An arginine on an exposed strand was the landmark of this site, with two more arginines, a lysine and a small hydrophobic patch nearby. The target was a PilZ domain-containing protein from an unclassified Candidatus Omnitrophota, and the binder was an antibody Fv. Every structure, and every call on whether a change helped, hurt or preserved binding, was computed rather than measured.

Target: MGWSGFDQRSFPRVQAKCDIRILQSAGGIIRTKTENLGAGGVRVILEQELEKLSRVHLRVTLPGSSTSFHCDGRIVWTVRSTEPRLHQVAYDTGIEFLNLRPEDKDAILTFTENQTH

Starting Fv: VH: EVQLQESGPSLVKPSQTLSLTCSVTGDSVTKDTWSWIRKFPGNKLEYMGYIDSDGDTYYHPSLKSRISITRDTSKNQYYLQLNSVTTEDTATYYCASEDKGVWGAGTTVTVSS VL: DIVLTQSPATLSVTPGDSVSLSCRASQSVHSFFHWYQQKSHESPRLLIKYEKIRDSGIPSRFSGSGSGTDFTLSINSVETEDFGMYFCQQDDTLPETFGGGTKLEIK

Co-folded model of the target and the binder:
Amino acid sequence: MGWSGFDQRSFPRVQAKCDIRILQSAGGIIRTKTENLGAGGVRVILEQELEKLSRVHLRVTLPGSSTSFHCDGRIVWTVRSTEPRLHQVAYDTGIEFLNLRPEDKDAILTFTENQTH
Amino acid sequence: EVQLQESGPSLVKPSQTLSLTCSVTGDSVTKDTWSWIRKFPGNKLEYMGYIDSDGDTYYHPSLKSRISITRDTSKNQYYLQLNSVTTEDTATYYCASEDKGVWGAGTTVTVSS
Amino acid sequence: DIVLTQSPATLSVTPGDSVSLSCRASQSVHSFFHWYQQKSHESPRLLIKYEKIRDSGIPSRFSGSGSGTDFTLSINSVETEDFGMYFCQQDDTLPETFGGGTKLEIK
């Protein structure tokens, strides 16, 4: 076998609805929930298109936690939704975490391990 | 434009349940995070909790054993229930939109025999 | 819980004066810090969101500044309609918390 279907993101992802706030550099804020989360980033579905490679500030709250973690994020992909059941245009968006603190990374890894069973 | 209005009793006896309604207009109760906040005599504000767009709730730890926040999407309303009230629960109660920072006018509730 | 400490408790000023109100957080709240105005018998009114962004319809004489723990609301040339209570809020960490308020009153 020449190829082994390997995912380069290096961290497992779980489908989880985490509260997330996305603060854009121009001051706009988006409050929504993630579709999935891993130690490398999140997937969100937005009503607006965010520019690829643009920087944002993220505040993410894991379910059941009273505390949040913060980090910068970068838009790595965005896809206009092909399922118009939402009656409006939607943008499926991948955001990578930048400079995630080790304690926050550990919290995400613990959360994702608890969700895989 | 979103507007919120609190309603409920102005007087509740100790040990009873305080029940308040927030009526929301100009937005859907399913599209924001909706909170309850109270202001005590002396102007101290306390965040009580919220219900989010998915219907999931958060409660202040000091209230967790006696608070419930629920909603009725068909009436576009959400509710506060606070069990086993004491005179220390006398306050002005506000409902608010978390996303828009808009508050209702508030309703004053006195807990007294 | 994150404690927000506002100072001064009361500011007595003459219309036309410029003032600064202070709020200090017991730990960083990043940019998740807001200022409200509440006049007697009115609902609180959002003035400044995310430390420095004026809410829609807020006059430009109001401005916010600060960093993760130390925040300032500035009012340039106070008008008679500005008298009332001002309080800060953080929604970075649950539970959300509020400052004790600063009363802005006419001298």

Numbering runs sequentially along each chain, with no antibody scheme applied, and binder residues are labelled heavy or light.

At the start, heavy Asp52, Asp54 and Asp56 formed salt bridges with target Lys33. Heavy Asp99 paired with the landmark, target Arg31, and light Asp91 with both target Arg21 and Arg31. Light Phe32 lay against target Arg21, Arg59 and His70. Each mutant was built on and compared with the best design so far, the incumbent, and its changes were kept only if it took over.

Light L94W replaced a CDR-L3 leucine that rested on target Ser66 and shared a backbone hydrogen bond with it. Predicted affinity was far lower than the incumbent's. The model could not place the mutant reliably, perhaps because an indole was too bulky for such a close backbone approach.

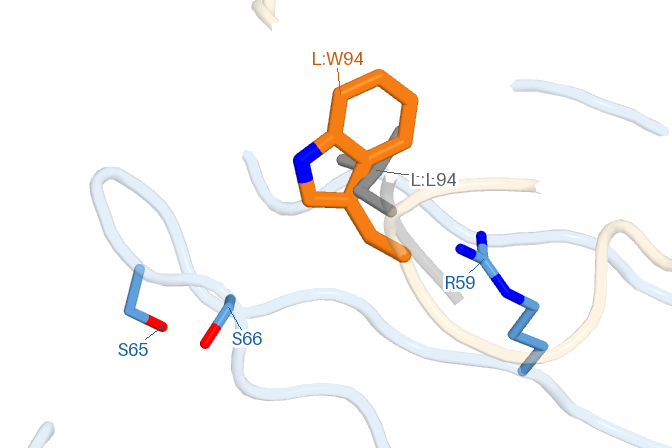
Light L94W near target Arg59, Ser65 and Ser66, with the old side chain gray, the new one orange and target residues blue. Here and below, any dashes link polar atoms that lie close in one sampled model; the discussion ignores those that don't recur across predictions.

Heavy S28L came with light S31D and T93D. Heavy Ser28 had no lasting contact, light Ser31 grazed target Leu23, and light Thr93 brushed target Arg59, Ser66 and Thr67. Following these changes, the binder was expected to bind more tightly, and it became the incumbent. Light Asp31 and Tyr50 now leaned on target Leu23, while new salt bridges joined heavy Lys31 to target Glu47 and light Asp92 to target Arg59. Extra negative charge may have suited this basic surface, though no change was isolated.

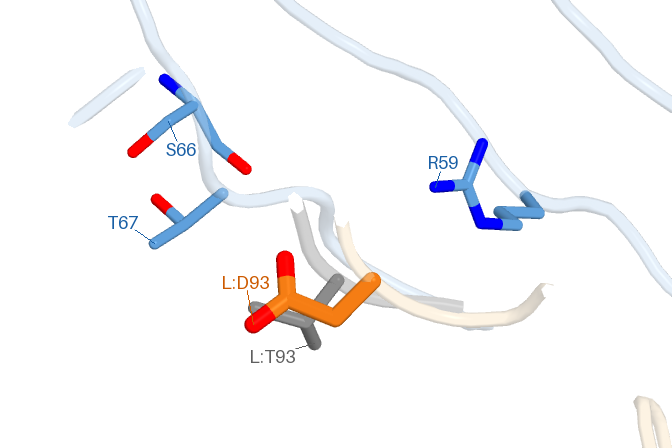
Light T93D beside target Arg59, Ser66 and Thr67.

Consider heavy Y50W, D52H and D54N with light Y50F. Heavy Tyr50 skimmed target Asp19, both aspartates contacted target Lys33, and light Tyr50 covered target Leu23 and Ile29. The set greatly worsened modelled binding and left no dependable complex. Stripping two acids from around the lysine was one plausible cause.

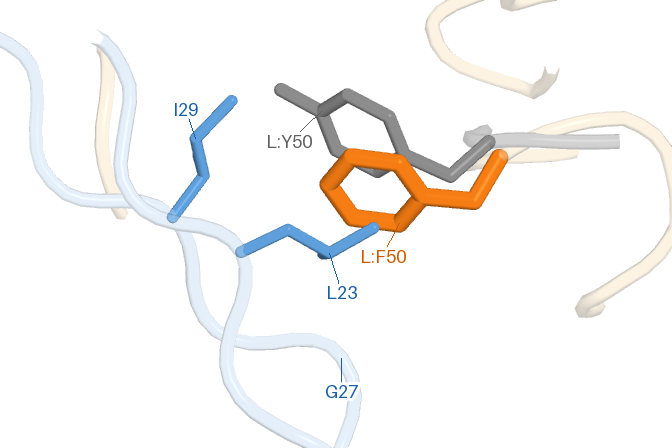
Light Y50F with target Leu23, Gly27 and Ile29.

Next came heavy D56E and D99F with light H30R and D31S. The heavy aspartates had paired with target Lys33 and Arg31, while light His30 and Asp31 touched target His70 and Leu23, respectively. The predicted call was sharply reduced binding. The docking became uncertain, possibly because the mutant gave up a salt bridge and brought another arginine to a positive surface.

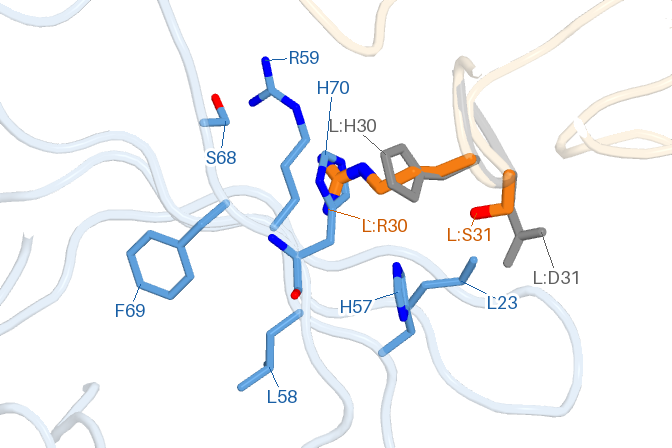
Light H30R and D31S laid onto the earlier design's pose, near target Leu23, His57, Arg59 and His70.

Heavy D56A was combined with light Y50K, D92E and D93N. Heavy Asp56 had paired with target Lys33, and light Tyr50 had covered the hydrophobic patch. Light Asp92 held target Arg59 and His70, with light Asp93 only at the fringe. These changes made computed binding much weaker, with no trustworthy arrangement to inspect. Lost acids and a lysine facing target Leu23 and Ile29 were both reasonable suspects.

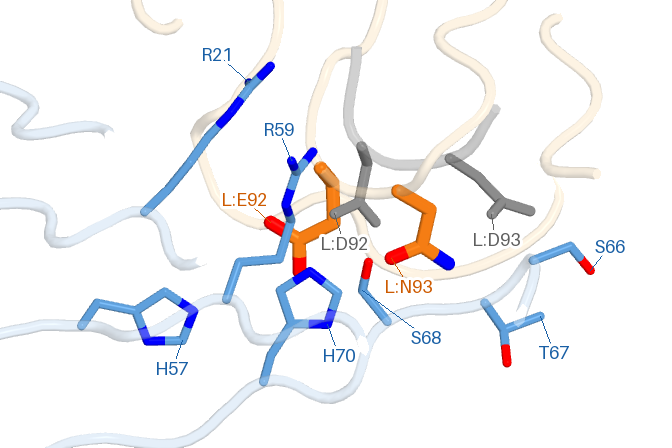
Light D92E and D93N near target Arg59, Ser66, Thr67 and His70.

Heavy T33V, Y50R and E98D altered residues that only grazed target Arg31 or Asp19, while the accompanying light D91L removed a salt-bridge partner of target Arg21. Predicted affinity came out far below the incumbent's. No clear binding mode emerged, and the shift toward positive charge may have been to blame.

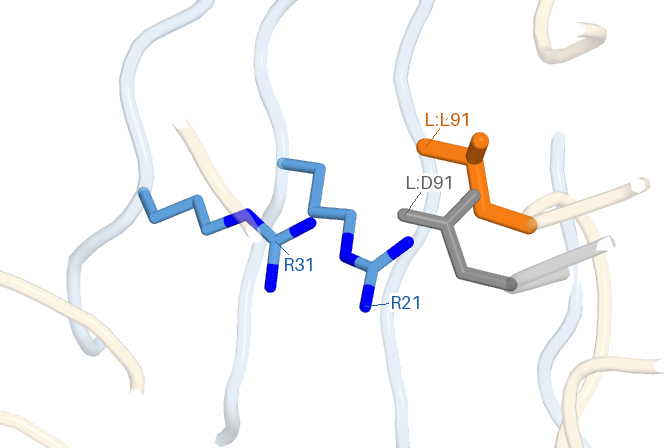
Light D91L with target Arg21 and Arg31.

Light I53F changed a CDR-L2 isoleucine that sat against target Gly27. With this change the Fv was expected to hold the target more tightly, and it took over as incumbent. Light Phe53 spread across target Ser25, Ala26 and Gly27, and light His30 gained a hydrogen bond to target His70. Small residues leave their backbone accessible, which probably gave the flat ring a good surface to lie on.

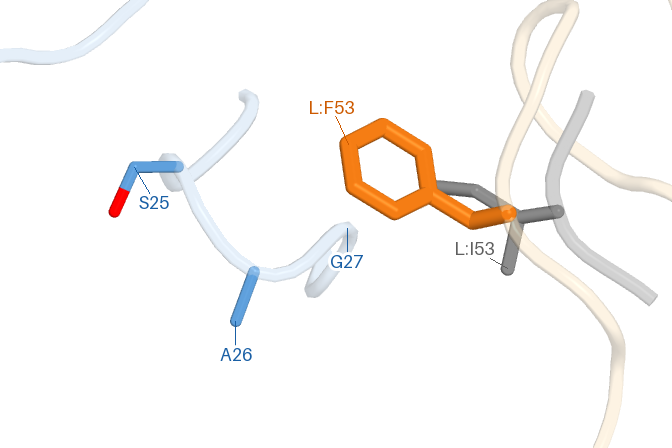
Light I53F beside target Ser25, Ala26 and Gly27.

Take heavy D52W with light Y50W and D91W. Heavy Asp52 by now only brushed target Lys33, light Tyr50 covered target Leu23 and Ile29, and light Asp91 bridged target Arg21 and Arg31. The trio worsened predicted binding severely, and the Fv found no convincing placement. Three indoles may have crowded the interface while costing it two acids.

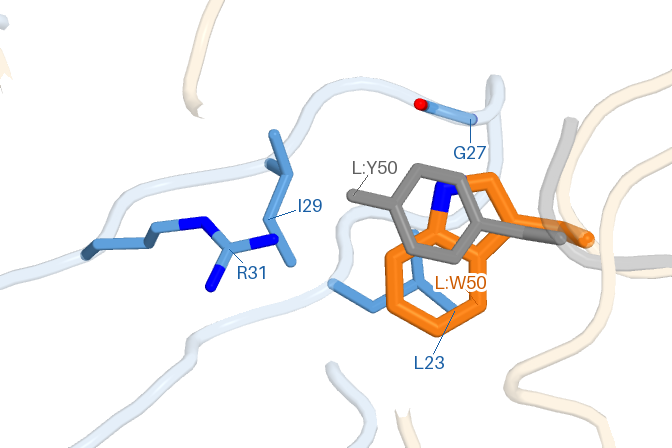
Light Y50W laid onto the earlier design's pose, with target Leu23, Gly27, Ile29 and Arg31.

Another mutant carried heavy D99G with light F53S and D91Y. Both aspartates had paired with target Arg31, the light one also with target Arg21, and the phenylalanine had covered target Ser25 through Gly27. The computed verdict was a large loss of binding. There was no reliable structure, but giving up salt bridges and ring packing together offered a likely explanation.

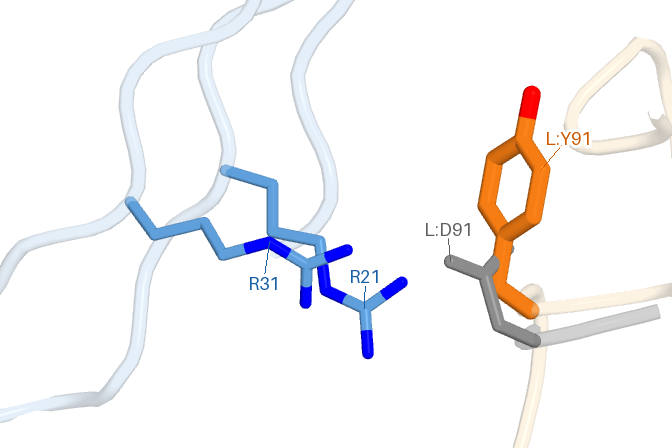
Light D91Y laid onto the earlier design's pose, near target Arg21 and Arg31.

Heavy E98P was joined by light K49Q and D91Q. Heavy Glu98 and the framework residue light Lys49 made glancing contact with target Arg31 and Gly27, respectively, and light Asp91 bridged its two arginines. The combination made modelled binding far weaker and left the complex ill defined. Proline might have distorted CDR-H3, or glutamine might have fitted poorly beside the arginines.

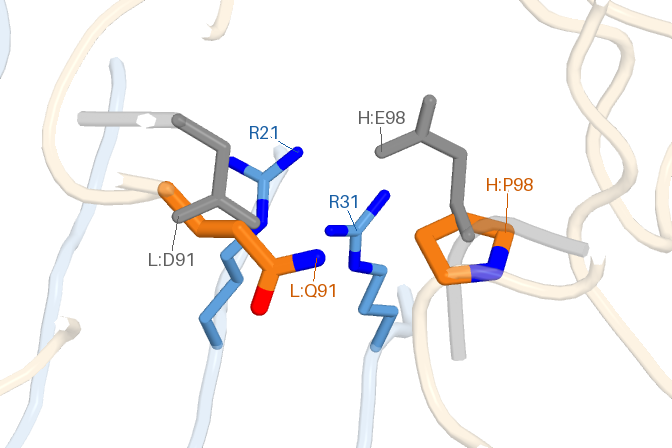
Light D91Q and heavy E98P with target Arg21 and Arg31.

Light D31M, Y50F and F53V changed the residues that together covered target Leu23, Ile29 and the loop around Ala26. Predicted affinity was similar, so the incumbent stayed. Light Met31 added target His57 and light Phe50 added target Gly27, but light Val53 kept only the glycine. Some contacts with target His70 disappeared, as did the salt bridge from light Asp91 to target Arg21. Gains and losses may have cancelled, and the tyrosine hydroxyl looked dispensable in this setting.

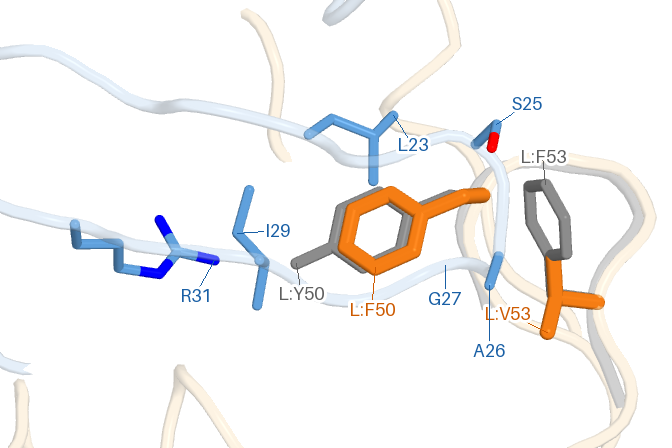
Light Y50F and F53V near target Leu23, Ser25, Ala26, Gly27 and Ile29.

Heavy D99N came with light H30F, D31P and F32E. The heavy aspartate had paired with target Arg31, and the three CDR-L1 residues had spanned target Arg21, Leu23, Arg59 and His70. After these changes the binder was expected to bind much less tightly. Heavy Asn99 hydrogen-bonded to target Arg31, light Phe30 and Pro31 reached target His57, and light Glu32 formed a salt bridge with target Arg21. Apparently that could not offset the costs, which included the heavy-chain salt bridge and the bond from light His30 to target His70.

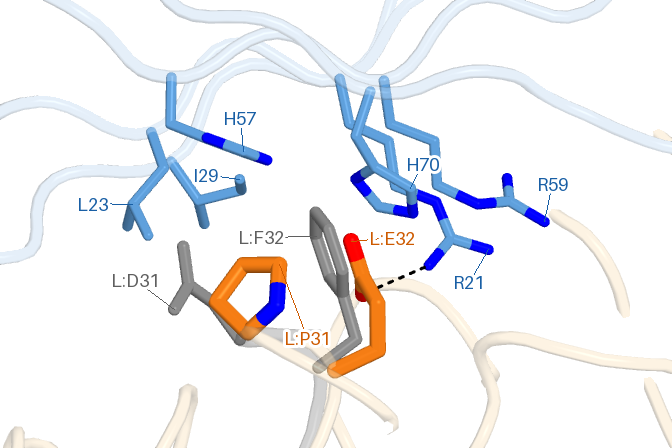
Light F32E and D31P with target Arg21, Leu23, His57, Arg59 and His70.

Consider heavy D52N and D99E with light K49Y and Y50F. Heavy Asp52 and light Lys49 had only slight contacts, whereas heavy Asp99 held target Arg31 and light Tyr50 covered the hydrophobic patch. This set greatly worsened computed binding, and no credible docking remained. Glutamate kept the charge but may have overreached the arginine, although the other changes could equally have been responsible.

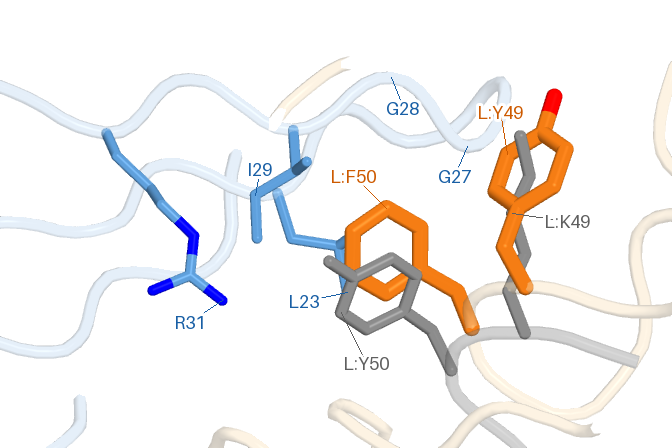
Light Y50F and K49Y near target Leu23, Gly27, Gly28 and Ile29.

Light Y50W was then made alone, replacing the ring on target Leu23 and Ile29. The prediction was reduced binding. The tryptophan retained both contacts and added target Gly27, so the contacts did not explain the loss. The larger ring may simply have fitted less comfortably.

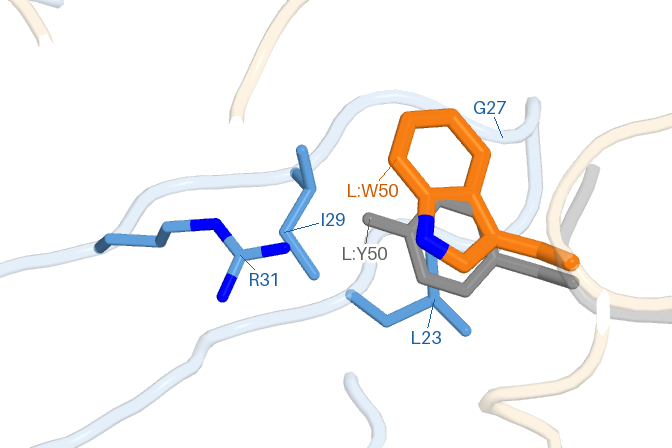
Light Y50W with target Leu23, Gly27, Ile29 and Arg31.

Heavy K31R swapped the CDR-H1 lysine that paired with target Glu47. It made predicted binding about the same, and the lysine was retained. The arginine formed the same salt bridge, suggesting that either positive side chain could serve.

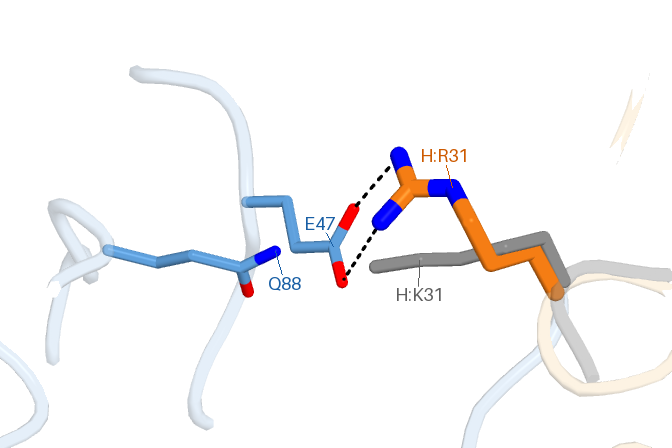
Heavy K31R beside target Glu47 and Gln88.

Heavy S53K and T57I were combined with light D91T and D93T, the latter a reversion. Neither heavy residue had a persistent contact, light Asp91 bridged target Arg21 and Arg31, and light Asp93 grazed target Arg59 and Ser66. Predicted affinity was higher, and this mutant became the incumbent. Heavy Lys53 hydrogen-bonded to the backbone of target Arg31, and heavy Asp99 gained packing against target Ile29. Light Thr91 lost the salt bridges but kept its backbone hydrogen bond to target Arg21, while heavy Ile57 and light Thr93 made no stable contact. A compact threonine may have fitted where bulkier residues had not, though the credit belonged to the whole set.

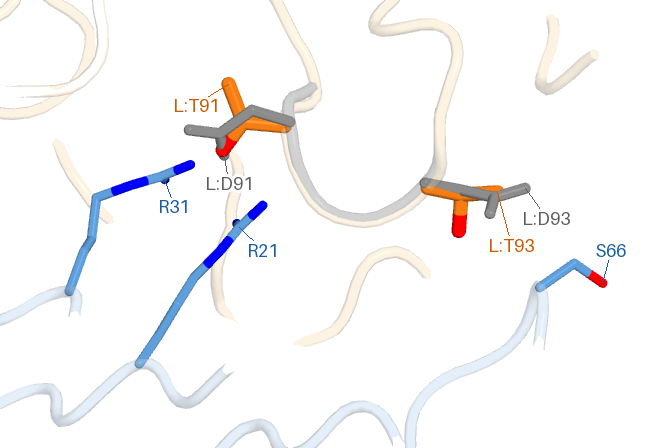
Light D91T and D93T with target Arg21, Arg31 and Ser66.

Light Y50W was repeated on this background, where the tyrosine still lay on target Leu23 and Ile29. The resulting binder was expected to bind far less tightly. The indole again added target Gly27, but heavy Asp99 lost its contact with target Ile29, hinting that the extra bulk disturbed neighbouring packing.

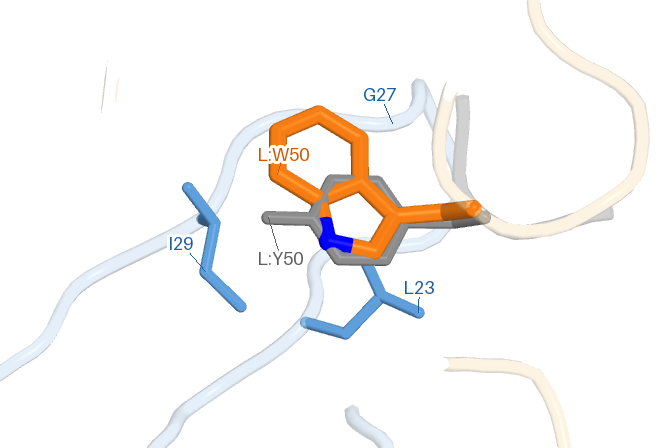
Light Y50W beside target Leu23, Gly27 and Ile29.

Take light D92L, at an aspartate that made a salt bridge and a backbone hydrogen bond with target Arg59 and also hydrogen-bonded to target His70. It drastically worsened modelled binding, leaving the Fv without a well-defined position. Leucine is similar in shape but has no carboxylate, so those side-chain polar interactions probably mattered.

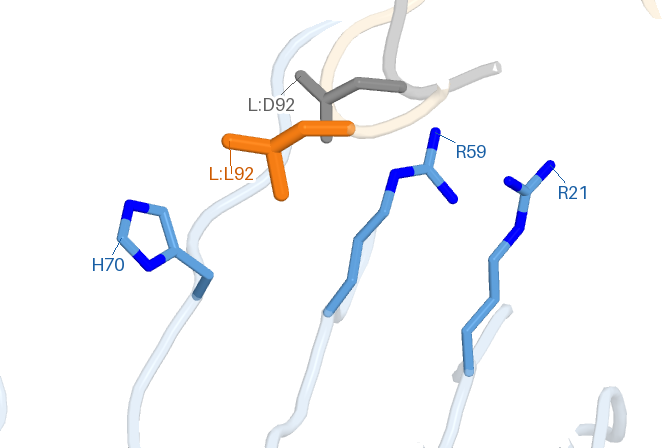
Light D92L with target Arg21, Arg59 and His70.

The best design overall carried heavy S28L, S53K and T57I with light S31D, I53F and D91T. It was predicted to bind far better than the starting Fv, and its interface was modelled with confidence.

Final Fv: VH: EVQLQESGPSLVKPSQTLSLTCSVTGDLVTKDTWSWIRKFPGNKLEYMGYIDKDGDIYYHPSLKSRISITRDTSKNQYYLQLNSVTTEDTATYYCASEDKGVWGAGTTVTVSS VL: DIVLTQSPATLSVTPGDSVSLSCRASQSVHDFFHWYQQKSHESPRLLIKYEKFRDSGIPSRFSGSGSGTDFTLSINSVETEDFGMYFCQQTDTLPETFGGGTKLEIK

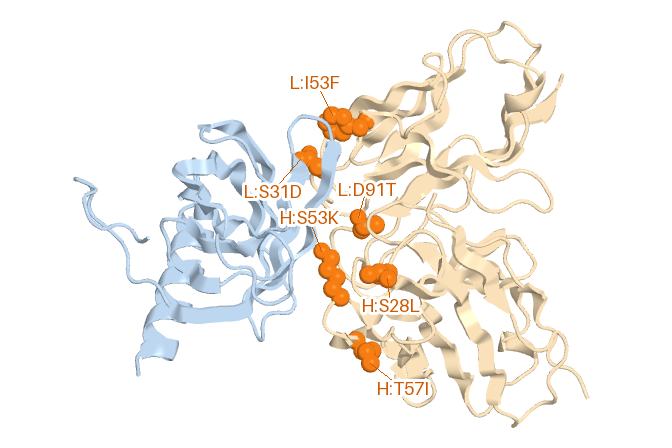
The whole final complex, with the target pale blue, the binder pale orange and side chains that differ from the start as orange spheres.

The predictions favored short acids facing the target's basic residues: light Asp92 at target Arg59 and His70, heavy Asp99 at target Arg31, and heavy Asp52, Asp54 and Asp56 around target Lys33. Only light Asp92 was tested alone. Positive side chains were accommodated where they had a partner, with lysine or arginine at heavy 31 meeting target Glu47 and heavy Lys53 reaching the backbone of target Arg31. Light 91 did not need a charge, but seemed to need a compact side chain.

For packing, they favored phenylalanine at light 53 over target Ser25 through Gly27, and a ring of tyrosine or phenylalanine size at light 50 over target Leu23 and Ile29. Light His30 and Phe32 stayed against target His70 in every incumbent. The predictions argued against tryptophan at light 50 or 94, leucine at light 92 and, on the weaker evidence of combined changes, bulky residues at light 91 or any of the replacements tried for heavy Asp99.